# Tuning a nanobody against a TonB C-terminal domain protein

The target was a TonB C-terminal domain-containing protein from unclassified Acidobacteriota, possibly just one domain of it. All structures and binding outcomes here were predicted from modeled interfaces rather than measured.

Target sequence: MATVTPRYPPLARDSGIVLIEVRVDTGGGVADAKVIRSARPFDKPALDAARRWTFRPARVRGTSVVTLAYIAFAFRQPVTVIPRSGSE

Starting nanobody: EVQLVESGGGLVQPGGSLRLSCAASGVTYPIFLSGWFRQAPGKGREFVATHARIDGRGRTNYADSVKGRFTISRDNAGNSVYLQMNSLRAEDTAVYYCLFIVLRGSSDERQDNYWGQGTQVTVSS

Here is the predicted structure of the unmutated complex.
């Protein structure tokens, strides 16, 4: 199972949670991705990340099967680090 | 290990109310997101409502078809989620499933999904 962290949009100033439904194929790849819980402007970066995830294939009695999985992405505004130059 | 137990479904007349509950046991990691989905006969599973925490605050979201009629809430311990359903309509008839998403690590990348077995809601005259 491999994951991809979505990019925080450069002009966003808020936080949000996007829920993505993915259809996991028998090889463990994402065959389809759909936004279930929207949080603009985060939907596109969430979809882009979700499509690059890989999963351990689901099995029924030893046979790999297609299944649904749900990914929740938390977007938080990045903290800007102010350099410690000058007054201190 | 993790078990979700739904309750509160039943038969109700149009305009009536029901309160669904979903209690989790065996959870050893924080519940990141909890929610309700529903599935009517012959239809796909449909999003209803979610509650999640970010920055120490609860964030809710609802499907357009239920806004203003349904309210999701979560207890302080965070192991139970509720769906208050008011002004019920025939089209709300479905099996309602709760979903918990649990983070197994320090980030989003280690998530597990847990589903309840479903509780039937029937809105009929």
């Amino acid at each position: 199972m491999a994951t991809v962290t979505p990019r925080y949009p450069p002009l966003a100033r808020d936080s949000g949670i996007v829920l993505i439904e993915v259809r996991v194929d028998t090889g463990g790849g994402v065959a389809d991705a759909k936004v279930i819980r929207s949080a603009r402007p985060f939907d596109k970066p969430a979809l882009d990340a979700a499509r690059r995830w890989t999963f351990r294939p689901a099995r029924v009695r030893g046979t790999s099967v297609v299944t649904l999985a749900y990914i929740a992405f938390a977007f938080r505004q990045p903290v800007t680090v102010i350099p410690r130059s000058g007054s201190e | 290990e993790v078990q979700l137990v739904e309750s509160g479904g039943g038969l109700v007349q149009p305009g009536g109310s029901l309160r669904l509950s979903c209690a989790a046991s065996g959870v050893t990691y924080p519940i990141f997101l909890s929610g309700w989905f529903r599935q009517a006969p012959g239809k796909g599973r449909e999003f209803v409502a979610t509650h999640a925490r970010i920055d120490g605050r609860g964030r809710t979201n609802y499907a357009d078809s239920v806004k203003g009629r349904f309210t999701i809430s979560r207890d302080n311990a965070g192991n139970s989620v509720y769906l208050q359903m008011n002004s019920l309509r025939a089209e709300d008839t479905a099996v309602y499933y709760c979903l918990f998403i649990v983070l197994r690590g320090s980030s989003d990348e280690r998530q597990d999904n847990y589903w309840g077995q479903g509780t039937q809601v029937t809105v009929s005259s």

Numbering is sequential along each chain, not by an antibody scheme. In the starting model, the nanobody's CDR3 ran along the target strand from Y70 to A74, CDR2 covered target S15, I17 and R37, and CDR1 touched target I17, L19, A72 and A74. Framework residues met target I36, R37 and Y70.

Each step's substitutions were made in the baseline, the best nanobody so far, and compared with it.

## 1. A52V/D55W/N113L

The calculation strongly disfavored this variant. In CDR2, A52 had touched target I17 and D55 had hydrogen-bonded to target S15, while CDR3's N113 bonded to the backbone of target Y70. Leucine's side chain cannot hydrogen-bond, a possible cost, but no reliable pose emerged to confirm it.

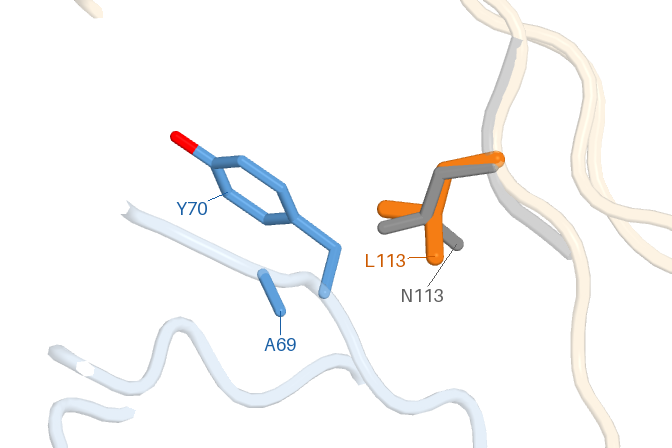
N113L overlaid on the earlier pose near target A69 and Y70, with the old side chain gray, the new one orange and target residues blue. Only one of the repeated predictions is pictured each time, with dashes for its possible hydrogen bonds; the text follows the consensus of the predictions, so the two can differ.

## 2. R53I/D55Y

This CDR2 pair was also heavily disfavored. R53 had only grazed target I17, whereas D55 had a hydrogen bond to target S15 that bulky tyrosine might not reproduce. The variant's placement was uncertain.

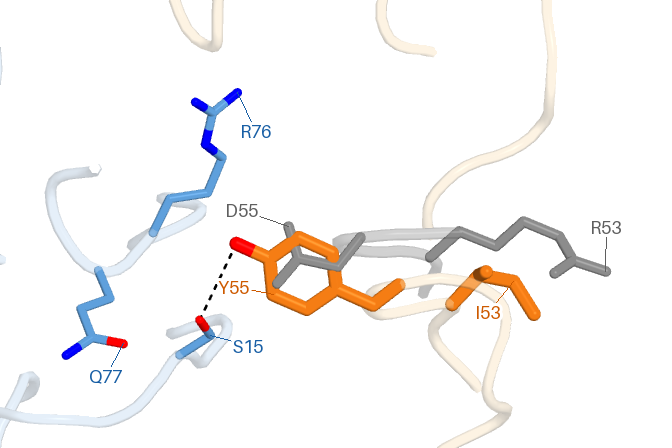
R53I and D55Y with target S15, R76 and Q77.

## 3. A52R/R59N

The calculation went firmly against these substitutions. CDR2's R59 had lain against target I17 and bonded to both the side chain and backbone of target S15. Asparagine has less reach, and arginine at 52 may have crowded target I17, though no dependable pose showed either effect.

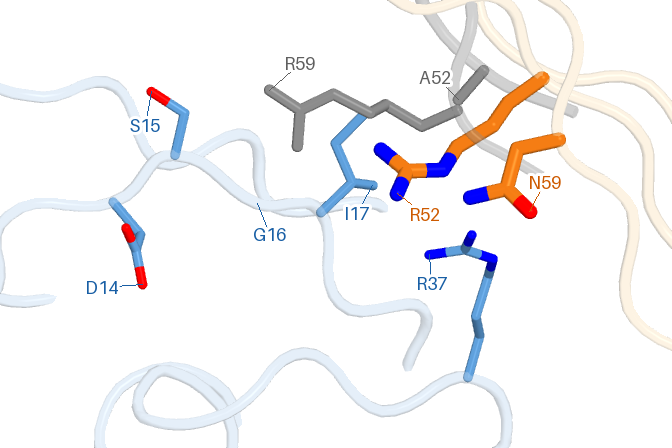
A52R and R59N with target D14, S15, G16, I17 and R37.

## 4. D55Y/R59W/D108F

This trio was disfavored. Aromatic rings replaced three charged hydrogen-bonding residues: D55 and R59 at target S15, and CDR3's D108 at the backbone of target A74. Losing those bonds plausibly hurt, but the new contacts were unresolved.

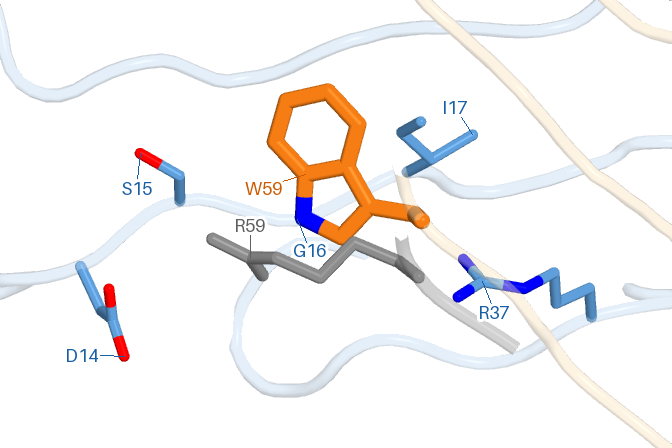
R59W with target D14, S15, G16, I17 and R37.

## 5. L33I/D55S

Even these modest changes were disfavored. CDR1's L33 had rested against target L19, and isoleucine branches closer to the backbone. Serine at 55 may have been too short to reach target S15. Without a trustworthy pose, neither could be singled out.

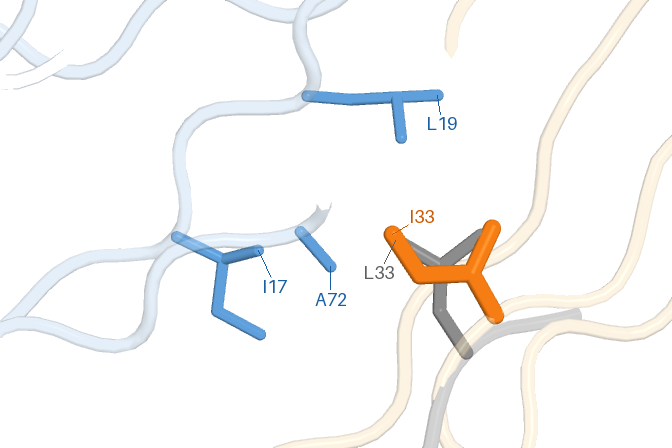
L33I with target I17, L19 and A72.

## 6. T50S/N113D

Here the calculation strongly preferred the baseline. CDR2's T50 had hydrogen-bonded to target R37, and N113 to the backbone of target Y70. Serine keeps the hydroxyl but loses a methyl, and aspartate lacks asparagine's hydrogen-bond donor. Either could have mattered, as the binding mode was unclear.

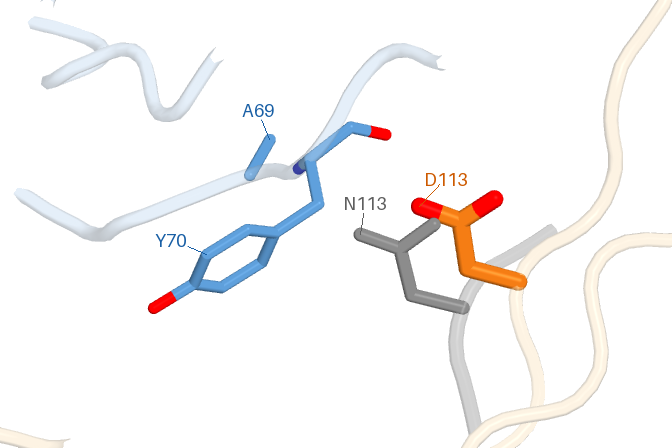
N113D with target A69 and Y70.

## 7. E109V/Q111L

This CDR3 pair was disfavored by a wide margin. E109 had hydrogen-bonded to target T3, while Q111 lay against target I71 and A72 and bonded to the latter's backbone. Both replacements removed polar groups, perhaps loosening the loop, and the complex could not be modeled reliably.

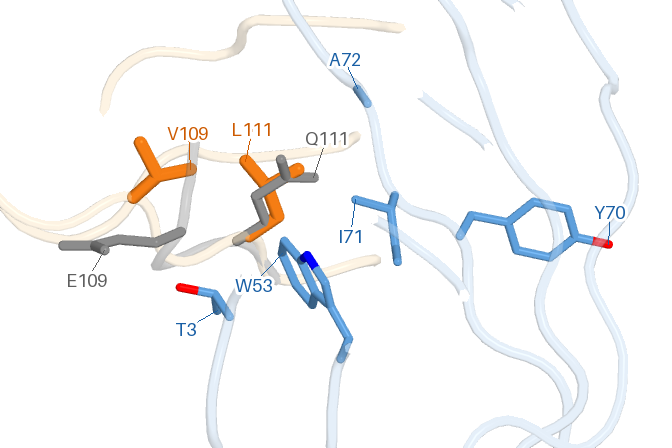
E109V and Q111L overlaid on the earlier pose, with target T3, W53, Y70, I71 and A72.

## 8. R59Q/D108Q/Q111F

The calculation strongly disfavored this set. The original residues had bonded to the backbone of target S15, A74 and A72, respectively. Glutamine can still hydrogen-bond, but phenylalanine's ring at 111 cannot replace an amide. No convincing pose separated these effects.

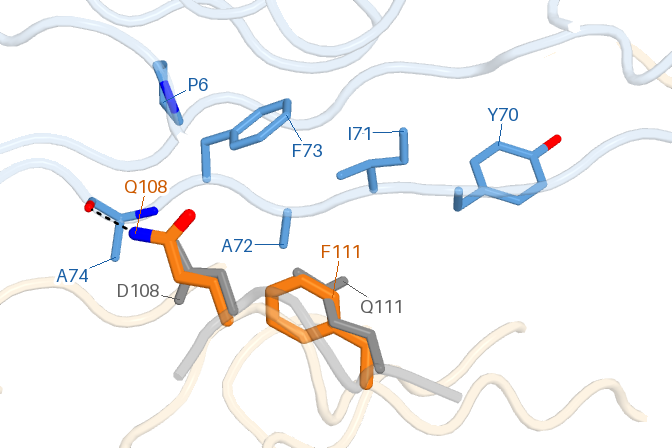
D108Q and Q111F with target P6 and Y70 through A74.

## 9. F32I/L33S

Shrinking these CDR1 residues was sharply disfavored. F32 had covered target I17, A72 and A74, and L33 had met target L19. Smaller side chains probably covered this nonpolar patch less well, although the pose was too uncertain to tell.

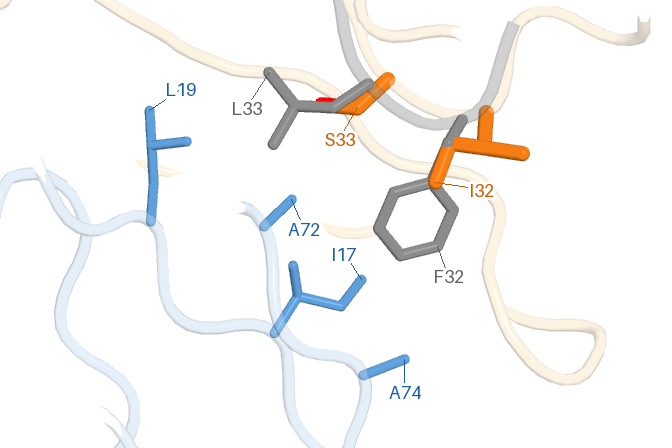
F32I and L33S overlaid on the earlier pose, with target I17, L19, A72 and A74.

## 10. D108E/E109L

The calculation favored this pair, which became the baseline. The longer E108 formed a salt bridge with target R76 in place of aspartate's bond to the backbone of target A74. L109 gave up the hydrogen bond to target T3 but nestled against target T3, T5, W53 and F73. Elsewhere, nanobody L99 gained contact with target Y70, and nanobody F32 lost target I17.

Charge pairing and burial of leucine against aromatic rings both plausibly helped. Step 7's valine was shorter and came with Q111L, so it was no clean test of a hydrophobe here.

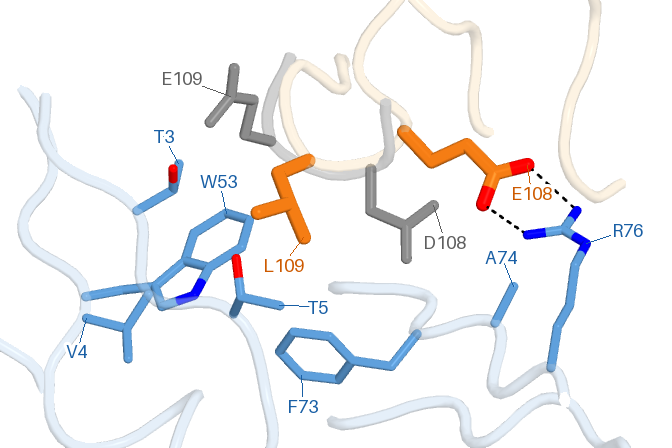
D108E and E109L with target T3, V4, T5, W53, F73, A74 and R76.

## 11. I54M/I101F/Q111L

Against the new baseline, this variant was strongly disfavored. CDR2's I54 had touched target S15, G16, I17, A74 and R76, and CDR3's I101 sat against target Y70. Phenylalanine may have crowded that spot, and Q111L again removed the amide beside target A72. The resulting pose was unreliable.

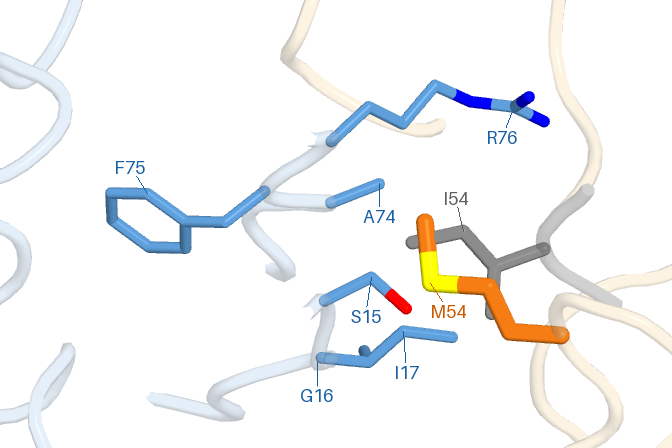
I54M with target S15, G16, I17, A74, F75 and R76.

## 12. V102I/R110E

These CDR3 substitutions were favored and carried forward. Neither position touched the target consistently before or after, and nanobody Q111 lost its packing against target A72. The contacts did not explain the gain, which might reflect loop shape or charge.

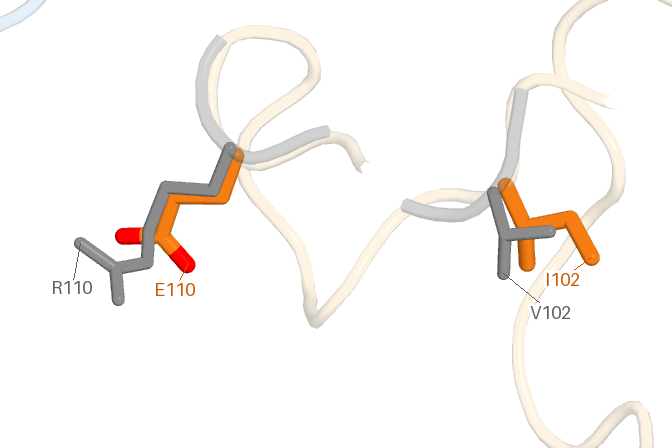
V102I and R110E, with no target residue close enough to be drawn.

## 13. F32A/L109Q

The calculation disfavored this pair. F32 had covered target A72 and A74, but alanine only brushed target I17. Q109 barely reached target T3 and lost leucine's contacts with target T5, W53 and F73. Nanobody R59 also lost its bonds to target S15. New contacts elsewhere, including nanobody I101 and Q111 against target A72, apparently did not make up for the lost hydrophobic coverage.

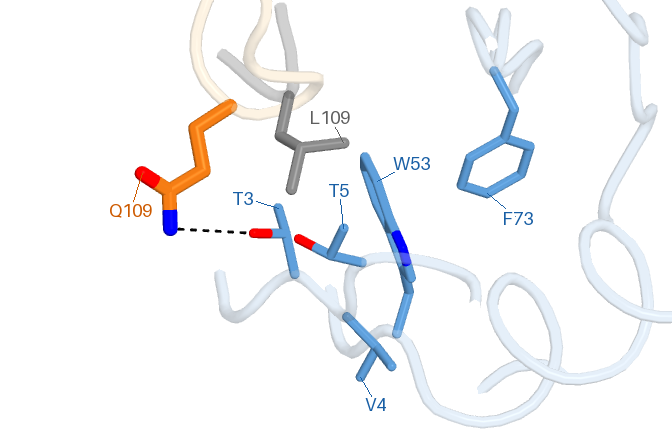
L109Q with target T3, V4, T5, W53 and F73.

## 14. S34T/I54L/G58P

This trio was favored and became the baseline. L54 kept isoleucine's contacts with target S15, G16, I17 and R76 but not A74, and nanobody R59 lost a hydrogen bond to target S15. Positions 34 and 58 had no steady target contact in either form. Proline may have stiffened CDR2, but the contacts offered no explanation.

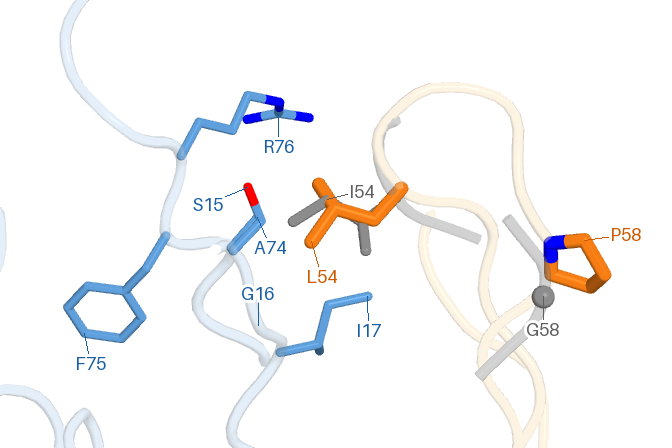
I54L and G58P with target S15, G16, I17, A74, F75 and R76.

## 15. L33I/D55A

The calculation disfavored this combination. I33 kept the contact that leucine by then made with target A72 and added target I17, while A55 lost the hydrogen bond to target S15. That loss seemed the likelier cost, though L33I had also been part of disfavored step 5.

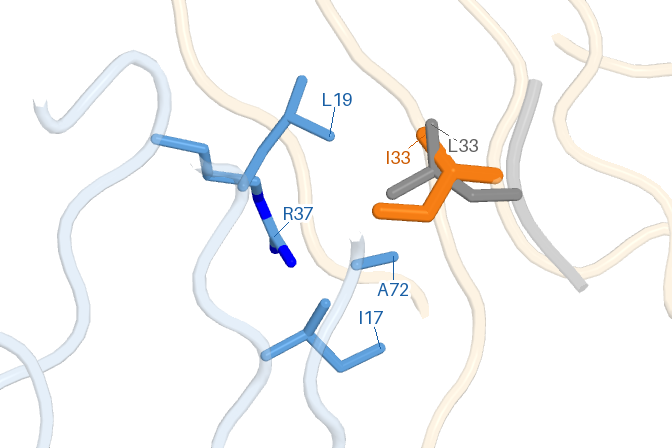
L33I with target I17, L19, R37 and A72.

## 16. F32D/L54Q

These polar replacements were strongly disfavored, and the pose shifted. D32 lost target A72 and A74, merely skimming I17. Q54 kept target S15 and G16 but lost I17 and R76. Nanobody N61 gained a bond to target R37, but the salt bridge from nanobody E108 to target R76 disappeared. Polar groups probably suited this largely nonpolar surface poorly.

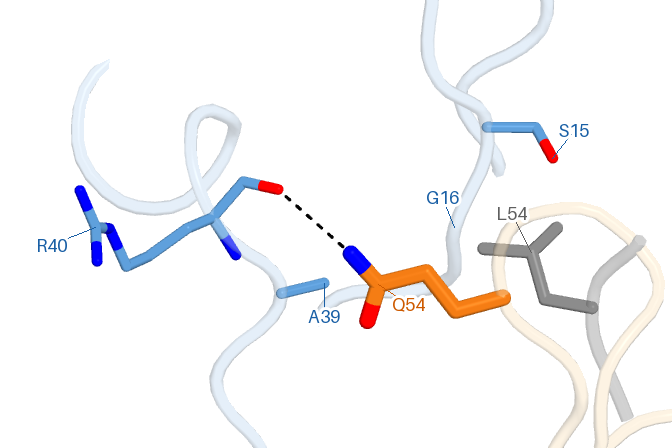
L54Q with target S15, G16, A39 and R40, the old binder overlaid on the new pose.

## What the predictions favor

The best design came from step 14 and carried S34T/I54L/G58P/V102I/D108E/E109L/R110E. The calculation strongly favored it over the start and modeled its interface with confidence.

Final nanobody: EVQLVESGGGLVQPGGSLRLSCAASGVTYPIFLTGWFRQAPGKGREFVATHARLDGRPRTNYADSVKGRFTISRDNAGNSVYLQMNSLRAEDTAVYYCLFIILRGSSELEQDNYWGQGTQVTVSS

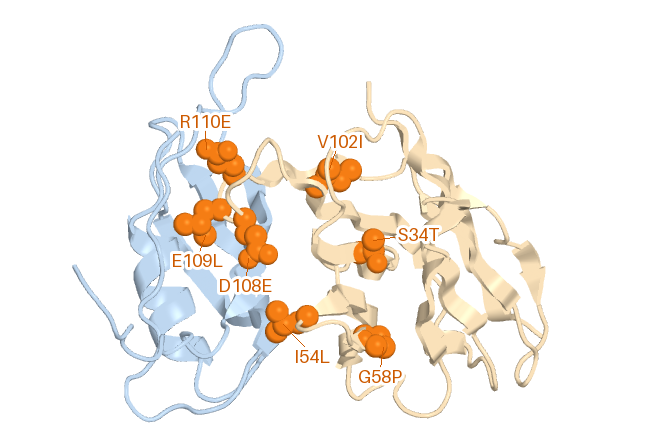
The final complex, with the target pale blue, the nanobody pale orange and side chains differing from the start as orange spheres.

No substitution was tested alone, so these preferences are inferences. The predictions favor hydrophobic side chains at three nanobody positions: leucine at 109 against target W53 and F73, phenylalanine at 32 over target A72 and A74, and leucine or isoleucine at 54 beside target I17. Nanobody F37, L99, I101 and W115 surround target Y70, and F37 and F47 cover target I36.

Around these, the predictions favor well-placed polar partners: nanobody E108 for target R76, D55 for target S15, T50 for target R37, and the amides Q111 and N113 for the backbone of target A72 and Y70.

Avoid small or polar residues at 32, and glutamine at 54 or 109. Be equally wary of replacing nanobody D55, R59, Q111 or N113, since every variant that did so was disfavored by the calculation.